# Substitutions in a minibinder against ribosomal protein uL10

The target is large ribosomal subunit protein uL10 from an Acetobacteraceae bacterium, or possibly one domain of it. The site considered here is mostly helical, with adjoining strands and loops, and mixes nonpolar side chains with polar and charged ones.

Target sequence: MNRNEKEALVTSLSKVFETANIVIVSRNEGLNAAETTELRQKVRSAGASYKVAKNRLVARALPKTSYENIADLFQGPTAISWADEPVAVAKALTDFAKTNKKFVVVGGALGNQVLDENAIKALSELPSLEELRGKIAGLVASVPSKLARLAQAPAGQVARLVAMKPEGEEA

Starting binder, 71 residues: SLAEEAAADEAHELPLRLLFFYQAVMIESKLRESSSGKYRRGLLEARRNVESNHAEAMARFEERRQARANQ

Co-folded model of the target and the binder:
């Protein structure tokens, strides 16, 4: 890969890191071609993208993005998955890792929040966004009220913003 | 007891993490759909508030764990 191709790839990766709602880092330690094809198909079915990129190029793409705090995860033969909807991709990768020990979920980030492996497993176990919306009252009720207020203030702020949405789109 | 307090904190921490993760997901989704203006600026402020309140909540659990360890 020449210098111009490396710069184009870095630019492309930076755009991914600027726009993706979730990025998950995985390690591939010897998947064969059939296994890799299966992984790509499962990721695509989850509405996500999957890319293997050299760690040095990723390191050039991460600065100035929401995802720069995950730079340390890129050690060894890593790959990047990203999506707009975070639960489906987390589930696809976690389930694949359960059935294929050469594939390991390392960590990632959801927006500005860094996720370790356990957080991604927890995310993969969440109900769909629609189901979770229906369970929010129960989650709020399951914590002490002073802690629930920390979550409720941003939730109320978002609800008011959605009601003010100029295009009238559904949430 | 200290053991009962630790168990209760662990039982509360996960639901609270899920609430913050849900808020983060909703905000990022809406930011991607937003074009510009006051609506988008409001979403960016809400994202900062989620991050700040999430960090505050986790710090409270860490402080409680530290206090128990210093018994």
């Amino acid at each position: 890969m020449n210098r111009n191709e490396k710069e184009a790839l870095v630019t492309s990766l930076s755009k991914v890191f600027e726009t993706a709602n979730i990025v998950i880092v995985s390690r591939n330690e010897g998947l064969n071609a059939a296994e890799t094809t299966e992984l790509r198909q499962k990721v695509r079915s989850a509405g996500a993208s999957y890319k293997v990129a050299k760690n040095r190029l990723v390191a050039r793409a991460l600065p100035k993005t929401s995802y720069e705090n995950i730079a340390d995860l890129f050690q060894g033969p890593t790959a990047i998955s990203w999506a707009d909807e975070p639960v489906a991709v987390a589930k696809a990768l976690t389930d694949f890792a359960k059935t294929n020990k050469k594939f390991v979920v390392v960590g990632g980030a959801l927006g500005n929040q860094v996720l370790d492996e356990n957080a991604i497993k927890a995310l993969s176990e969440l109900p769909s966004l629609e189901e979770l919306r229906g369970k929010i009252a129960g989650l709020v009720a399951s914590v002490p009220s002073k802690l629930a207020r920390l979550a409720q203030a941003p939730a109320g702020q978002v609800a008011r913003l959605v009601a003010m949405k100029p295009e009238g789109e559904e949430a | 007891s200290l053991a009962e307090e630790a168990a209760a904190d662990e039982a509360h921490e996960l639901p609270l993490r899920l609430l913050f993760f849900y808020q983060a997901v909703m905000i990022e989704s809406k930011l991607r759909e937003s074009s510009s203006g006051k609506y988008r600026r409001g979403l960016l402020e809400a994202r900062r508030n989620v991050e700040s309140n999430h960090a505050e909540a986790m710090a409270r659990f860490e402080e409680r764990r530290q206090a128990r360890a210093n018994q």

All structures and binding outcomes described here are computed rather than measured. Each variant is built from, and compared with, the best design so far, called the parent sequence. Substitutions always refer to the binder.

## Variant 1

The starting binder has no reliable placement on the target, so its residues have no assignable contacts. Does combining p.Leu16Ala in helix 1 with p.Glu45Ser and p.Glu51Ser in helix 2 render it less effective at binding?

Result: Yes, it is predicted to be less effective. Shortening a leucine and removing two negative charges leaves the placement uncertain, and the parent sequence stays.

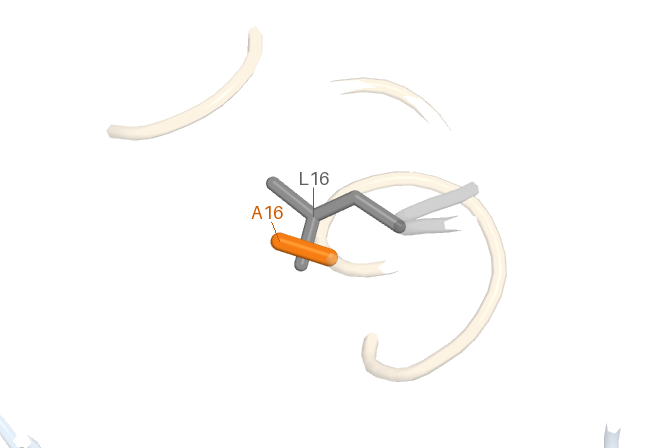
The p.Leu16Ala site, with no target residue close enough to draw; close-ups show old side chains in gray, new ones in orange and target residues in blue. The close-ups each come from a single predicted structure, whose polar contacts are dashed; some don't hold up in repeat predictions, and the text doesn't count them.

## Variant 2

Would p.Phe20Lys and p.Ile27Asp in helix 1, with p.Asn49Leu in helix 2, hurt the binder's grip?

Result: Yes, they are expected to weaken binding, and they are dropped. Charging two nonpolar positions may remove useful packing surface, but there is no dependable pose to confirm this.

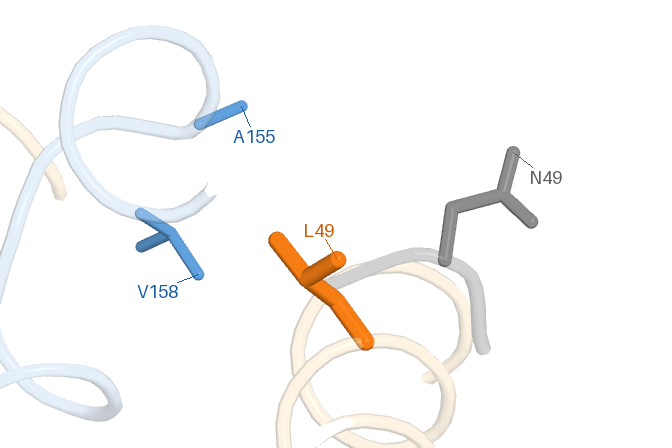
The p.Asn49Leu substitution with target Ala155 and Val158.

## Variant 3

If helix 2 receives p.Leu43Trp, p.Arg47Ser and p.Glu56Val, does binding go down?

Result: Yes, predicted binding drops, so the parent sequence stands. With a larger ring and two fewer charged residues, the binder still has no trustworthy contacts to explain the outcome.

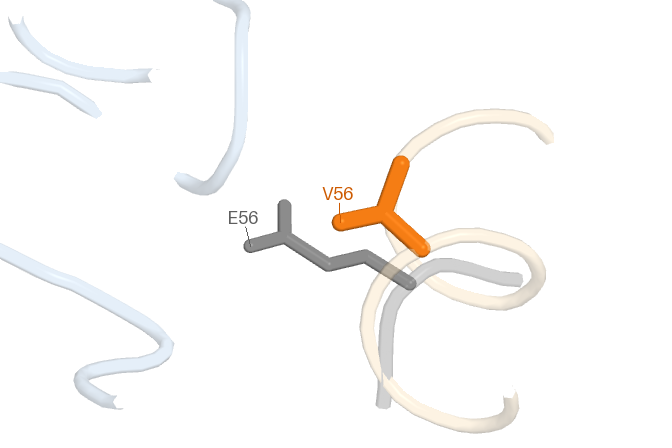
The p.Glu56Val site, with no target residue near enough to show.

## Variant 4

Weaker or stronger: the binder with p.Pro15Phe, p.Leu16Trp and p.Met26Asp, all in helix 1?

Result: Weaker, by prediction, and the set is discarded. Replacing proline generally favors a regular helix, yet in this company it does not produce a settled pose.

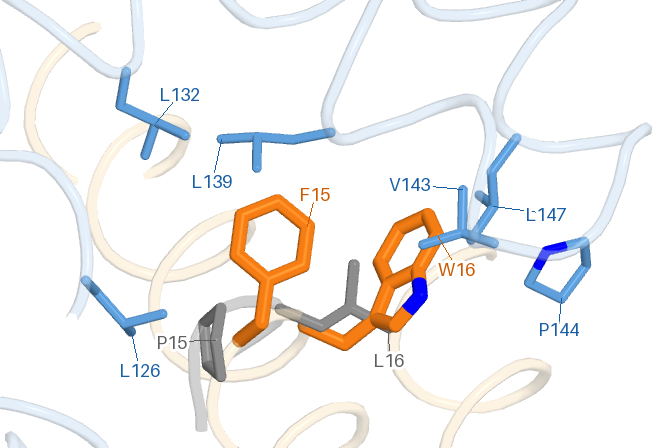
The p.Pro15Phe and p.Leu16Trp substitutions with target Leu126, Leu132, Leu139, Val143 and Leu147.

## Variant 5

Do p.Ile27Glu, p.Lys30Gln and p.Glu33Val, late in helix 1, render the binder less effective?

Result: Yes, it is computed to be less effective, and none is kept. The substitutions redistribute charge along the helix, but the docking remains too uncertain to suggest a cause.

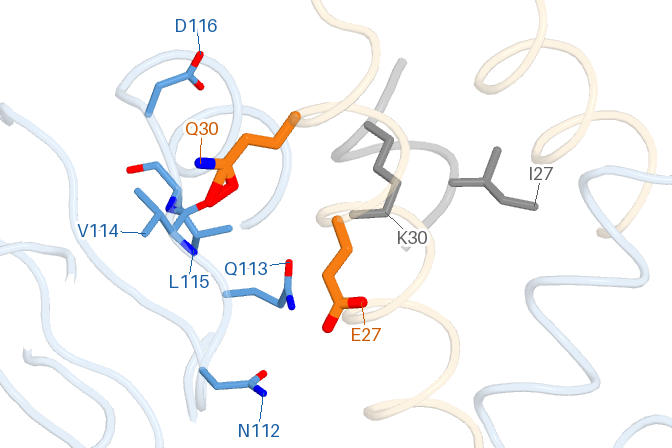
The p.Lys30Gln and p.Ile27Glu substitutions with target Asn112 through Asp116.

## Variant 6

Would p.Leu16Asp, p.Phe20Leu and p.Glu28Val in helix 1 hurt the binder's hold on the target?

Result: Yes, modelled binding weakens, and the parent sequence remains. Aspartate is a poor helix former, which might contribute, although no reliable interface is available to inspect.

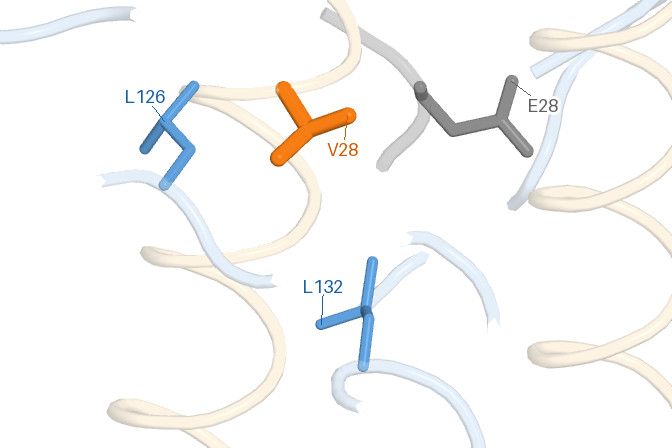
The p.Glu28Val substitution with target Leu126 and Leu132.

## Variant 7

If we introduce p.Leu16Lys and p.Leu19Trp in helix 1 and p.Glu56Ile in helix 2, does binding go down?

Result: Yes, it is predicted to drop, and the variant is set aside. Its position on the target is unresolved, and the effects of altered charge and added bulk cannot be separated.

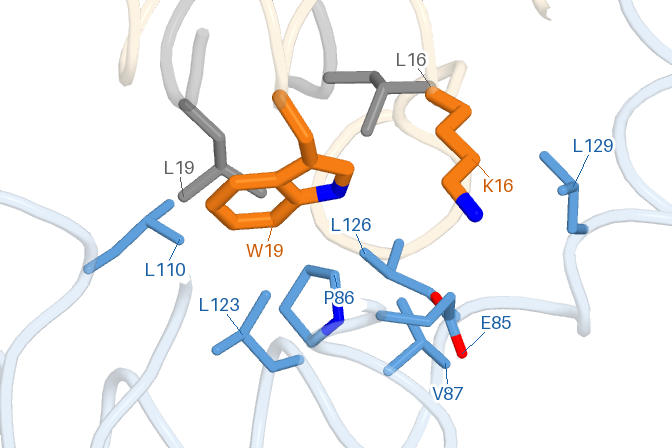
The p.Leu19Trp and p.Leu16Lys substitutions with target Glu85, Pro86, Val87, Leu123 and Leu126.

## Variant 8

Weaker or stronger: the binder with p.His12Leu in helix 1 and p.Arg60Tyr in helix 2?

Result: Weaker in the prediction, so neither is retained. Both substitutions make the surface more hydrophobic, but that does not give this binder a definite placement.

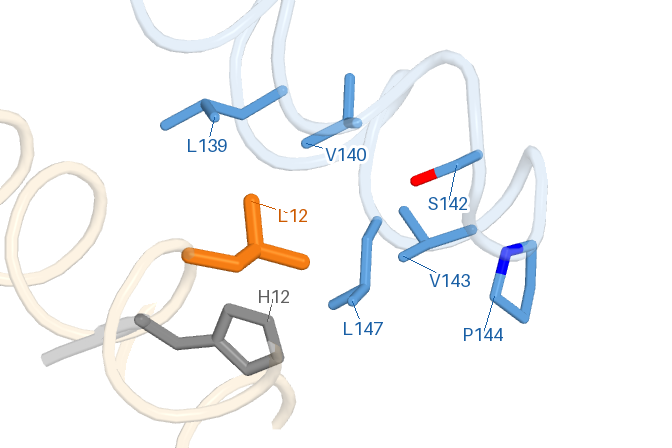
The p.His12Leu substitution with target Leu139, Val140, Ser142, Val143 and Pro144.

## Variant 9

Do p.Glu45Leu and p.Phe61Met in helix 2 make the binder less effective?

Result: Yes, it is expected to bind less well, and the parent sequence is unchanged. An acid becomes nonpolar and a rigid ring becomes a flexible chain, with no credible pose to show which matters.

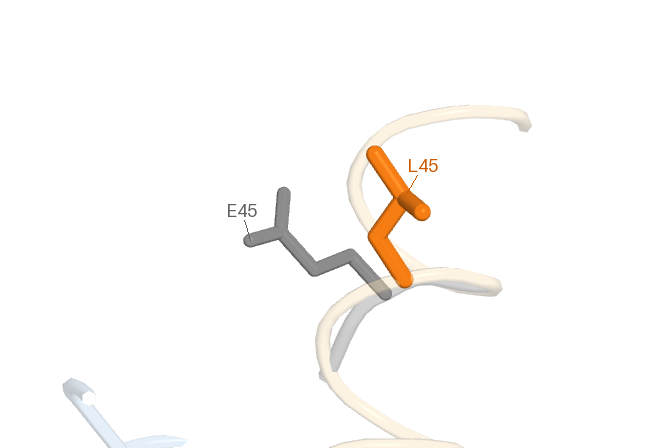
The p.Glu45Leu site, with no target residue within drawing distance.

## Variant 10

Would p.Pro15Leu and p.Ser29Asp in helix 1, plus p.Ser35Tyr in the connecting loop, hurt the binder's grip?

Result: Yes, the predicted grip weakens, and all three are dropped. The proline is again replaced without the binder settling into place, and the decline has no clear structural explanation.

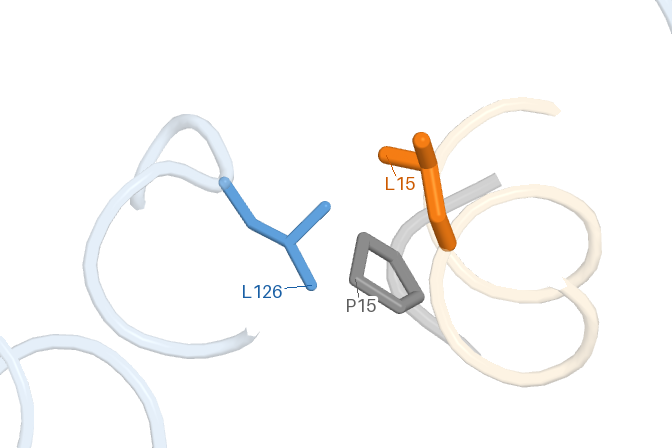
The p.Pro15Leu substitution with target Leu126.

## Variant 11

If we introduce p.Phe20Met and p.Gln23Glu in helix 1 and p.Tyr39Phe in helix 2, does binding go down?

Result: Yes, computed binding falls, and the parent sequence stays. The binder loses a ring and a hydroxyl and gains a negative charge, but its contacts are too uncertain to interpret.

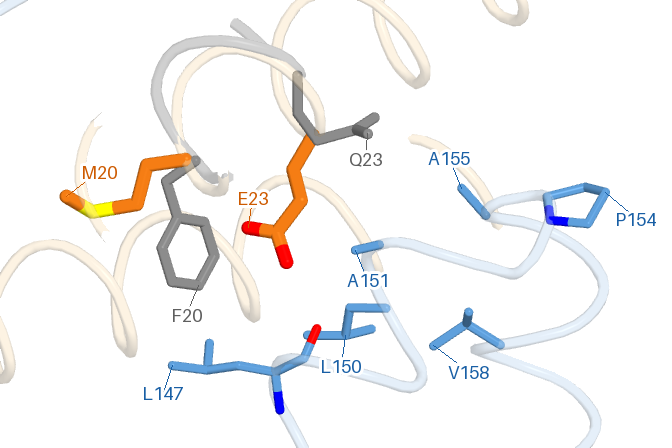
The p.Gln23Glu and p.Phe20Met substitutions with target Leu150, Ala151, Pro154, Ala155 and Val158.

## Variant 12

Weaker or stronger: the binder with p.Pro15Met, p.Phe21Arg and p.Gln23Leu, all in helix 1?

Result: Far stronger, by prediction, and this variant becomes the parent sequence. The binder now has a well-defined pose. Its Met15 rests against target Val140, and its Leu23 meets target Pro154, Ala155 and Val158. Binder Arg21 lies along target Leu110 and Gln113 and hydrogen bonds to the Leu110 backbone.

Leucine plausibly suits that nonpolar patch better than glutamine, while arginine offers a hydrogen bond that phenylalanine cannot. Methionine may regularize the helix as well as add packing, although proline removal does not suffice in variants 4 and 10. The credit belongs to the combination.

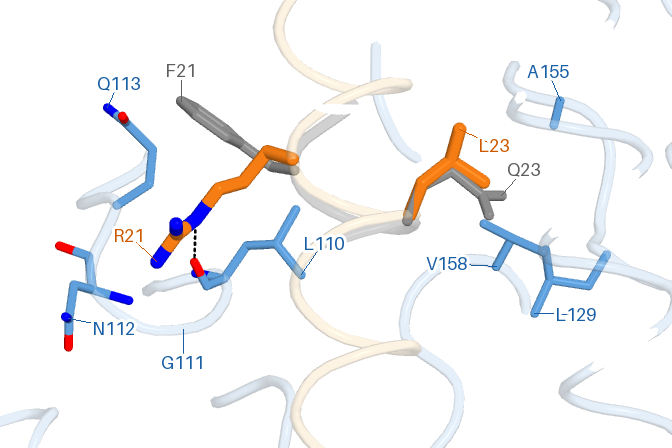
The p.Phe21Arg and p.Gln23Leu substitutions with target Leu110, Gln113, Ala155 and Val158.

## Variant 13

In helix 1, binder His12 hydrogen bonds to the side chain and backbone of target Ser142 and touches Val143 and Pro144. In helix 2, the backbone of binder Lys38 hydrogen bonds to target Glu167. Binder Asn53 contacts target Leu150 and Pro154, hydrogen bonding to the Leu150 backbone. Do p.His12Leu, p.Lys38Glu and p.Asn53Asp render the binder less effective?

Result: Yes, it is predicted to be far less effective, and the set is discarded. Those hydrogen bonds all disappear. Leu12 keeps only target Val143, Glu38 has no lasting contact, and Asp53 just grazes target Pro154. Binder Leu16 also loses target Val143, and binder Phe20 loses target Leu150 and Ala151.

Neither a leucine nor a charged aspartate side chain can donate a hydrogen bond to a backbone carbonyl. Losing such anchors may loosen the neighboring packing, though no single substitution can be blamed.

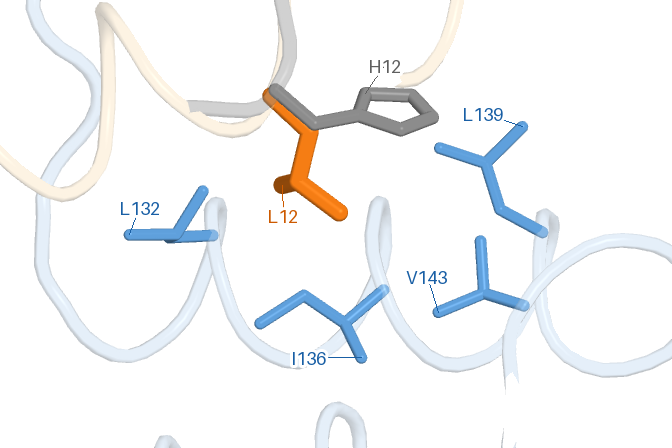
The p.His12Leu substitution with target Leu132, Ile136, Leu139 and Val143.

## Variant 14

Binder Arg17 in helix 1 makes no persistent target contact, while binder Arg60 in helix 2 leans on target Leu147. Would p.Arg17Asp and p.Arg60Trp hurt the binder's grip?

Result: No, they are expected to improve it, and both enter the parent sequence. Asp17 also lacks a steady partner, whereas Trp60 covers target Pro144 as well as Leu147. Elsewhere, binder Met15 gains target Leu139, binder Arg21 moves its hydrogen bond from the target's Leu110 backbone to Gln113, and binder Asn53 loses its packing against target Pro154.

A broad ring probably suits this nonpolar spot better than a charged arginine does. An indirect effect of the charge reversal at position 17 remains possible.

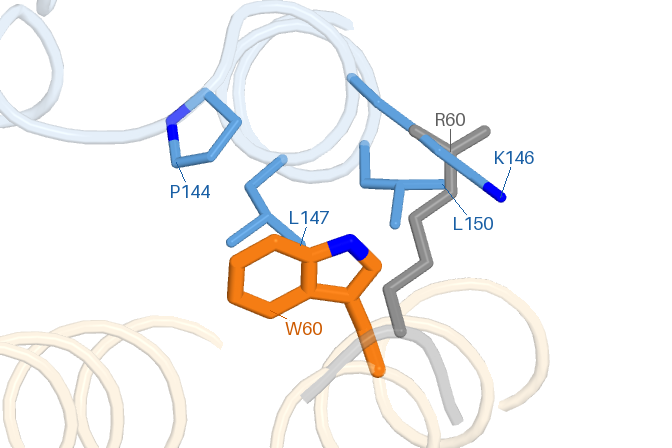
The p.Arg60Trp substitution with target Pro144, Lys146, Leu147 and Leu150.

## Variant 15

In helix 1, binder Leu16 touches target Leu147, and binder Leu19 touches target Leu126 and Leu132. Binder Tyr39 in helix 2 sits against target Leu161, Met164 and Pro166, hydrogen bonding to the Leu161 backbone. If we introduce p.Leu16Lys, p.Leu19Val and p.Tyr39Asp, does binding go down?

Result: Yes, predicted binding drops sharply, and the parent sequence stands. Lys16 forms hydrogen bonds to target Ser142 and the Leu139 backbone, but Val19 reaches only target Leu126, and Asp39 merely brushes target Pro166. Binder Tyr22 gains target Leu132, while binder His12, Phe20 and Leu23 lose target Val143, Ala151 and Ala155, respectively. The new hydrogen bonds apparently cannot make up for nonpolar packing lost along both helices.

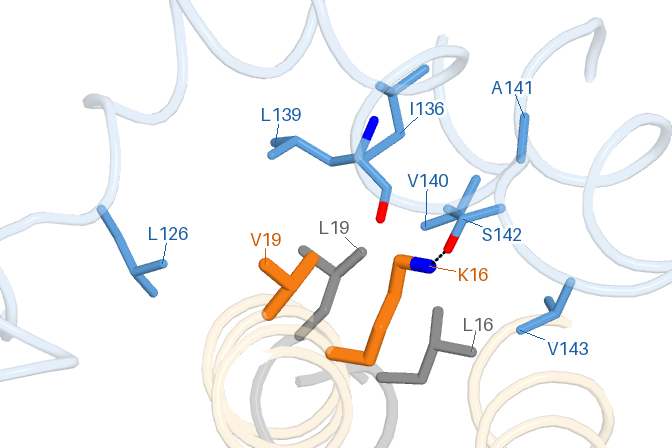
The p.Leu16Lys and p.Leu19Val substitutions with target Leu126, Leu139, Ser142 and Val143.

## Variant 16

Binder Arg32 in helix 1 hydrogen bonds to target Asn21. In helix 2, binder Val50 lightly touches target Pro154 and Val158, and binder Trp60 covers target Pro144 and Leu147. Weaker or stronger: the binder with p.Arg32Leu, p.Val50Thr and p.Trp60Val?

Result: Stronger in the prediction, and all three are carried forward. Leu32 has no stable contact, Thr50 grazes target Pro154, and Val60 fits against target Lys146 and Leu147. Binder Asn49 gains packing with target Gln157. However, binder Leu16 and Lys30 lose target Leu147 and Val162, respectively, and binder Tyr39 loses its hydrogen bond to the target backbone.

These contacts do not readily explain the gain. They do suggest that position 60 can serve without a large ring.

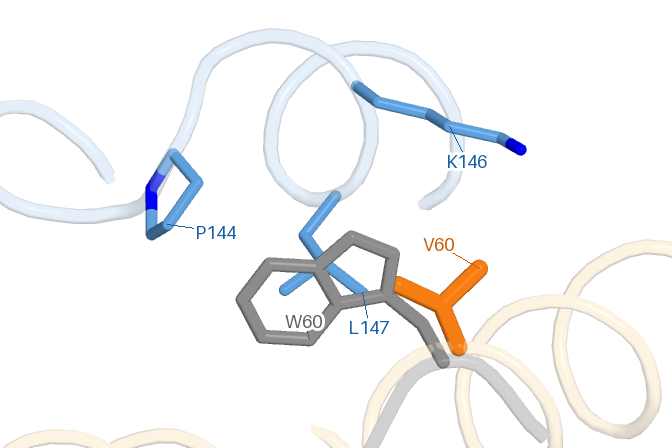
The p.Trp60Val substitution with target Pro144, Lys146 and Leu147.

## Variant 17

Binder Phe20 in helix 1 lies against target Leu150 and Ala151. In helix 2, binder Asn49 contacts and hydrogen bonds to target Gln157, and binder Glu56 touches target Leu150. Do p.Phe20Ile, p.Asn49Gln and p.Glu56Gln render the binder less effective?

Result: Yes, it is computed to be far less effective, and none is kept. The binder no longer has a reliable pose. Although the substitutions look conservative, branched isoleucine may fail to replace a flat ring, and the longer glutamine at position 49 may misplace its amide. Their separate effects, and that of neutralizing position 56, are unknown.

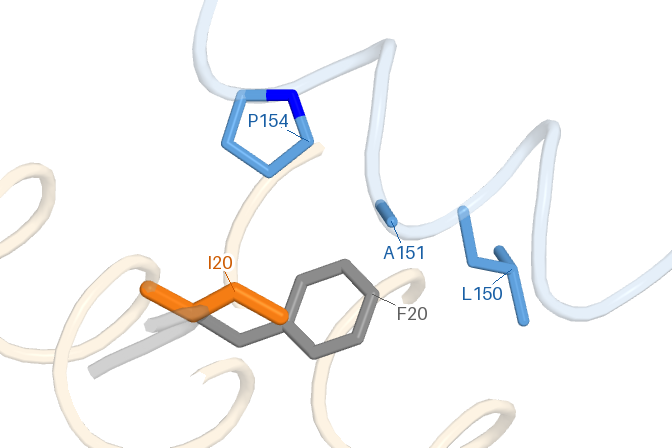
The p.Phe20Ile substitution with target Leu150, Ala151 and Pro154.

## Variant 18

In helix 1, binder Leu19 contacts target Leu126, and binder Val25 contacts target Asn21 and Leu110. Binder Tyr39 in helix 2 rests on target Leu161, Met164 and Pro166. Would p.Leu19Thr, p.Val25Ile and p.Tyr39Trp hurt the binder's grip?

Result: Yes, they are expected to weaken binding, and the parent sequence stays. Thr19 trades target Leu126 for Leu132, Ile25 keeps the same partners, and Trp39 trades target Leu161 for Lys165. Binder His12 and Met15 gain target Val140, and Met15 also reaches target Ala122. Meanwhile, binder Tyr22 loses its packing against target Glu85 and its hydrogen bond to the Leu129 backbone, and binder Met26 loses target Pro86. A less favorable seating of helix 1 may be the cause.

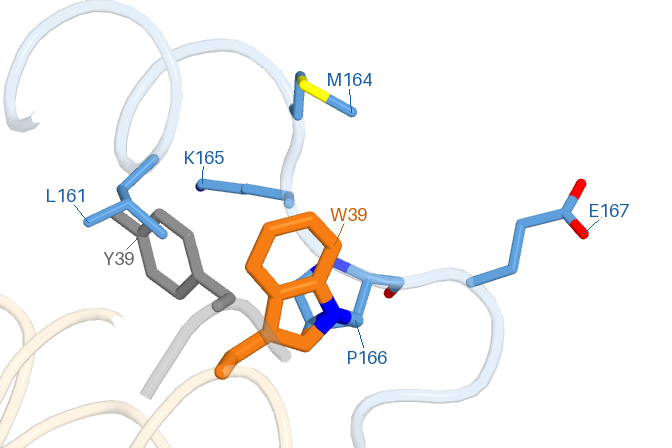
The p.Tyr39Trp substitution with target Leu161, Met164, Lys165 and Pro166.

## The best design and what the target favors

Variant 16 is the best design, predicted to bind far better than the start and with a confidently modelled interface. Relative to the start, it carries p.Pro15Met, p.Arg17Asp, p.Phe21Arg, p.Gln23Leu, p.Arg32Leu, p.Val50Thr and p.Arg60Val.

Final binder sequence: SLAEEAAADEAHELMLDLLFRYLAVMIESKLLESSSGKYRRGLLEARRNTESNHAEAMAVFEERRQARANQ

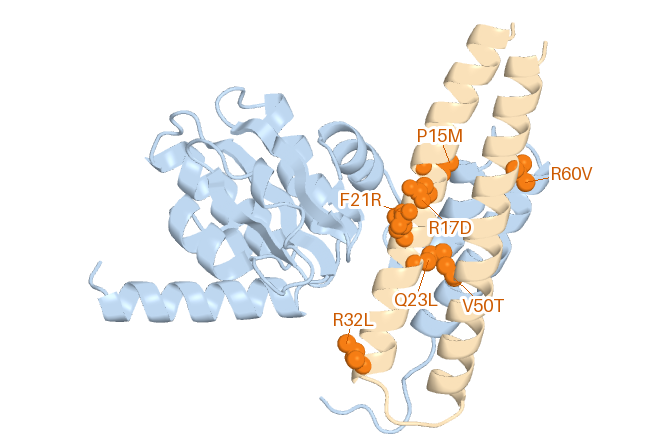
The whole final complex, with the target pale blue, the binder pale orange and side chains that differ from the start as orange spheres.

The predictions favor a broad nonpolar surface on helix 1. Binder Leu14, Met15, Leu18 and Leu19 cover target Ala119, Ala122, Leu123, Leu126 and Leu139, while binder Phe20, Leu23 and Ile27 follow the target helix from Leu150 to Val158. Binder Tyr22 and Met26 bridge target Pro86 and Leu129. On helix 2, the predictions favor tyrosine at position 39, beside target Leu161, Met164 and Pro166, and nonpolar residues at 60 and 61, against target Leu147.

Around this packing, they favor polar side chains placed to form hydrogen bonds. Binder His12, Arg21, Ser29 and Asn49 pair with target Ser142, Gln113, Asn21 and Gln157, respectively. Binder Tyr22 bonds to target Glu85 and the Leu129 backbone, and binder Asn53 to the target's Leu150 backbone.

Every variant changes several residues, so advice about any one position is an inference. With that limit, the predictions argue against removing hydrogen bond donors at binder positions 12 and 53, shrinking Leu19, replacing the Phe20 ring, or placing charges at 16 and 39.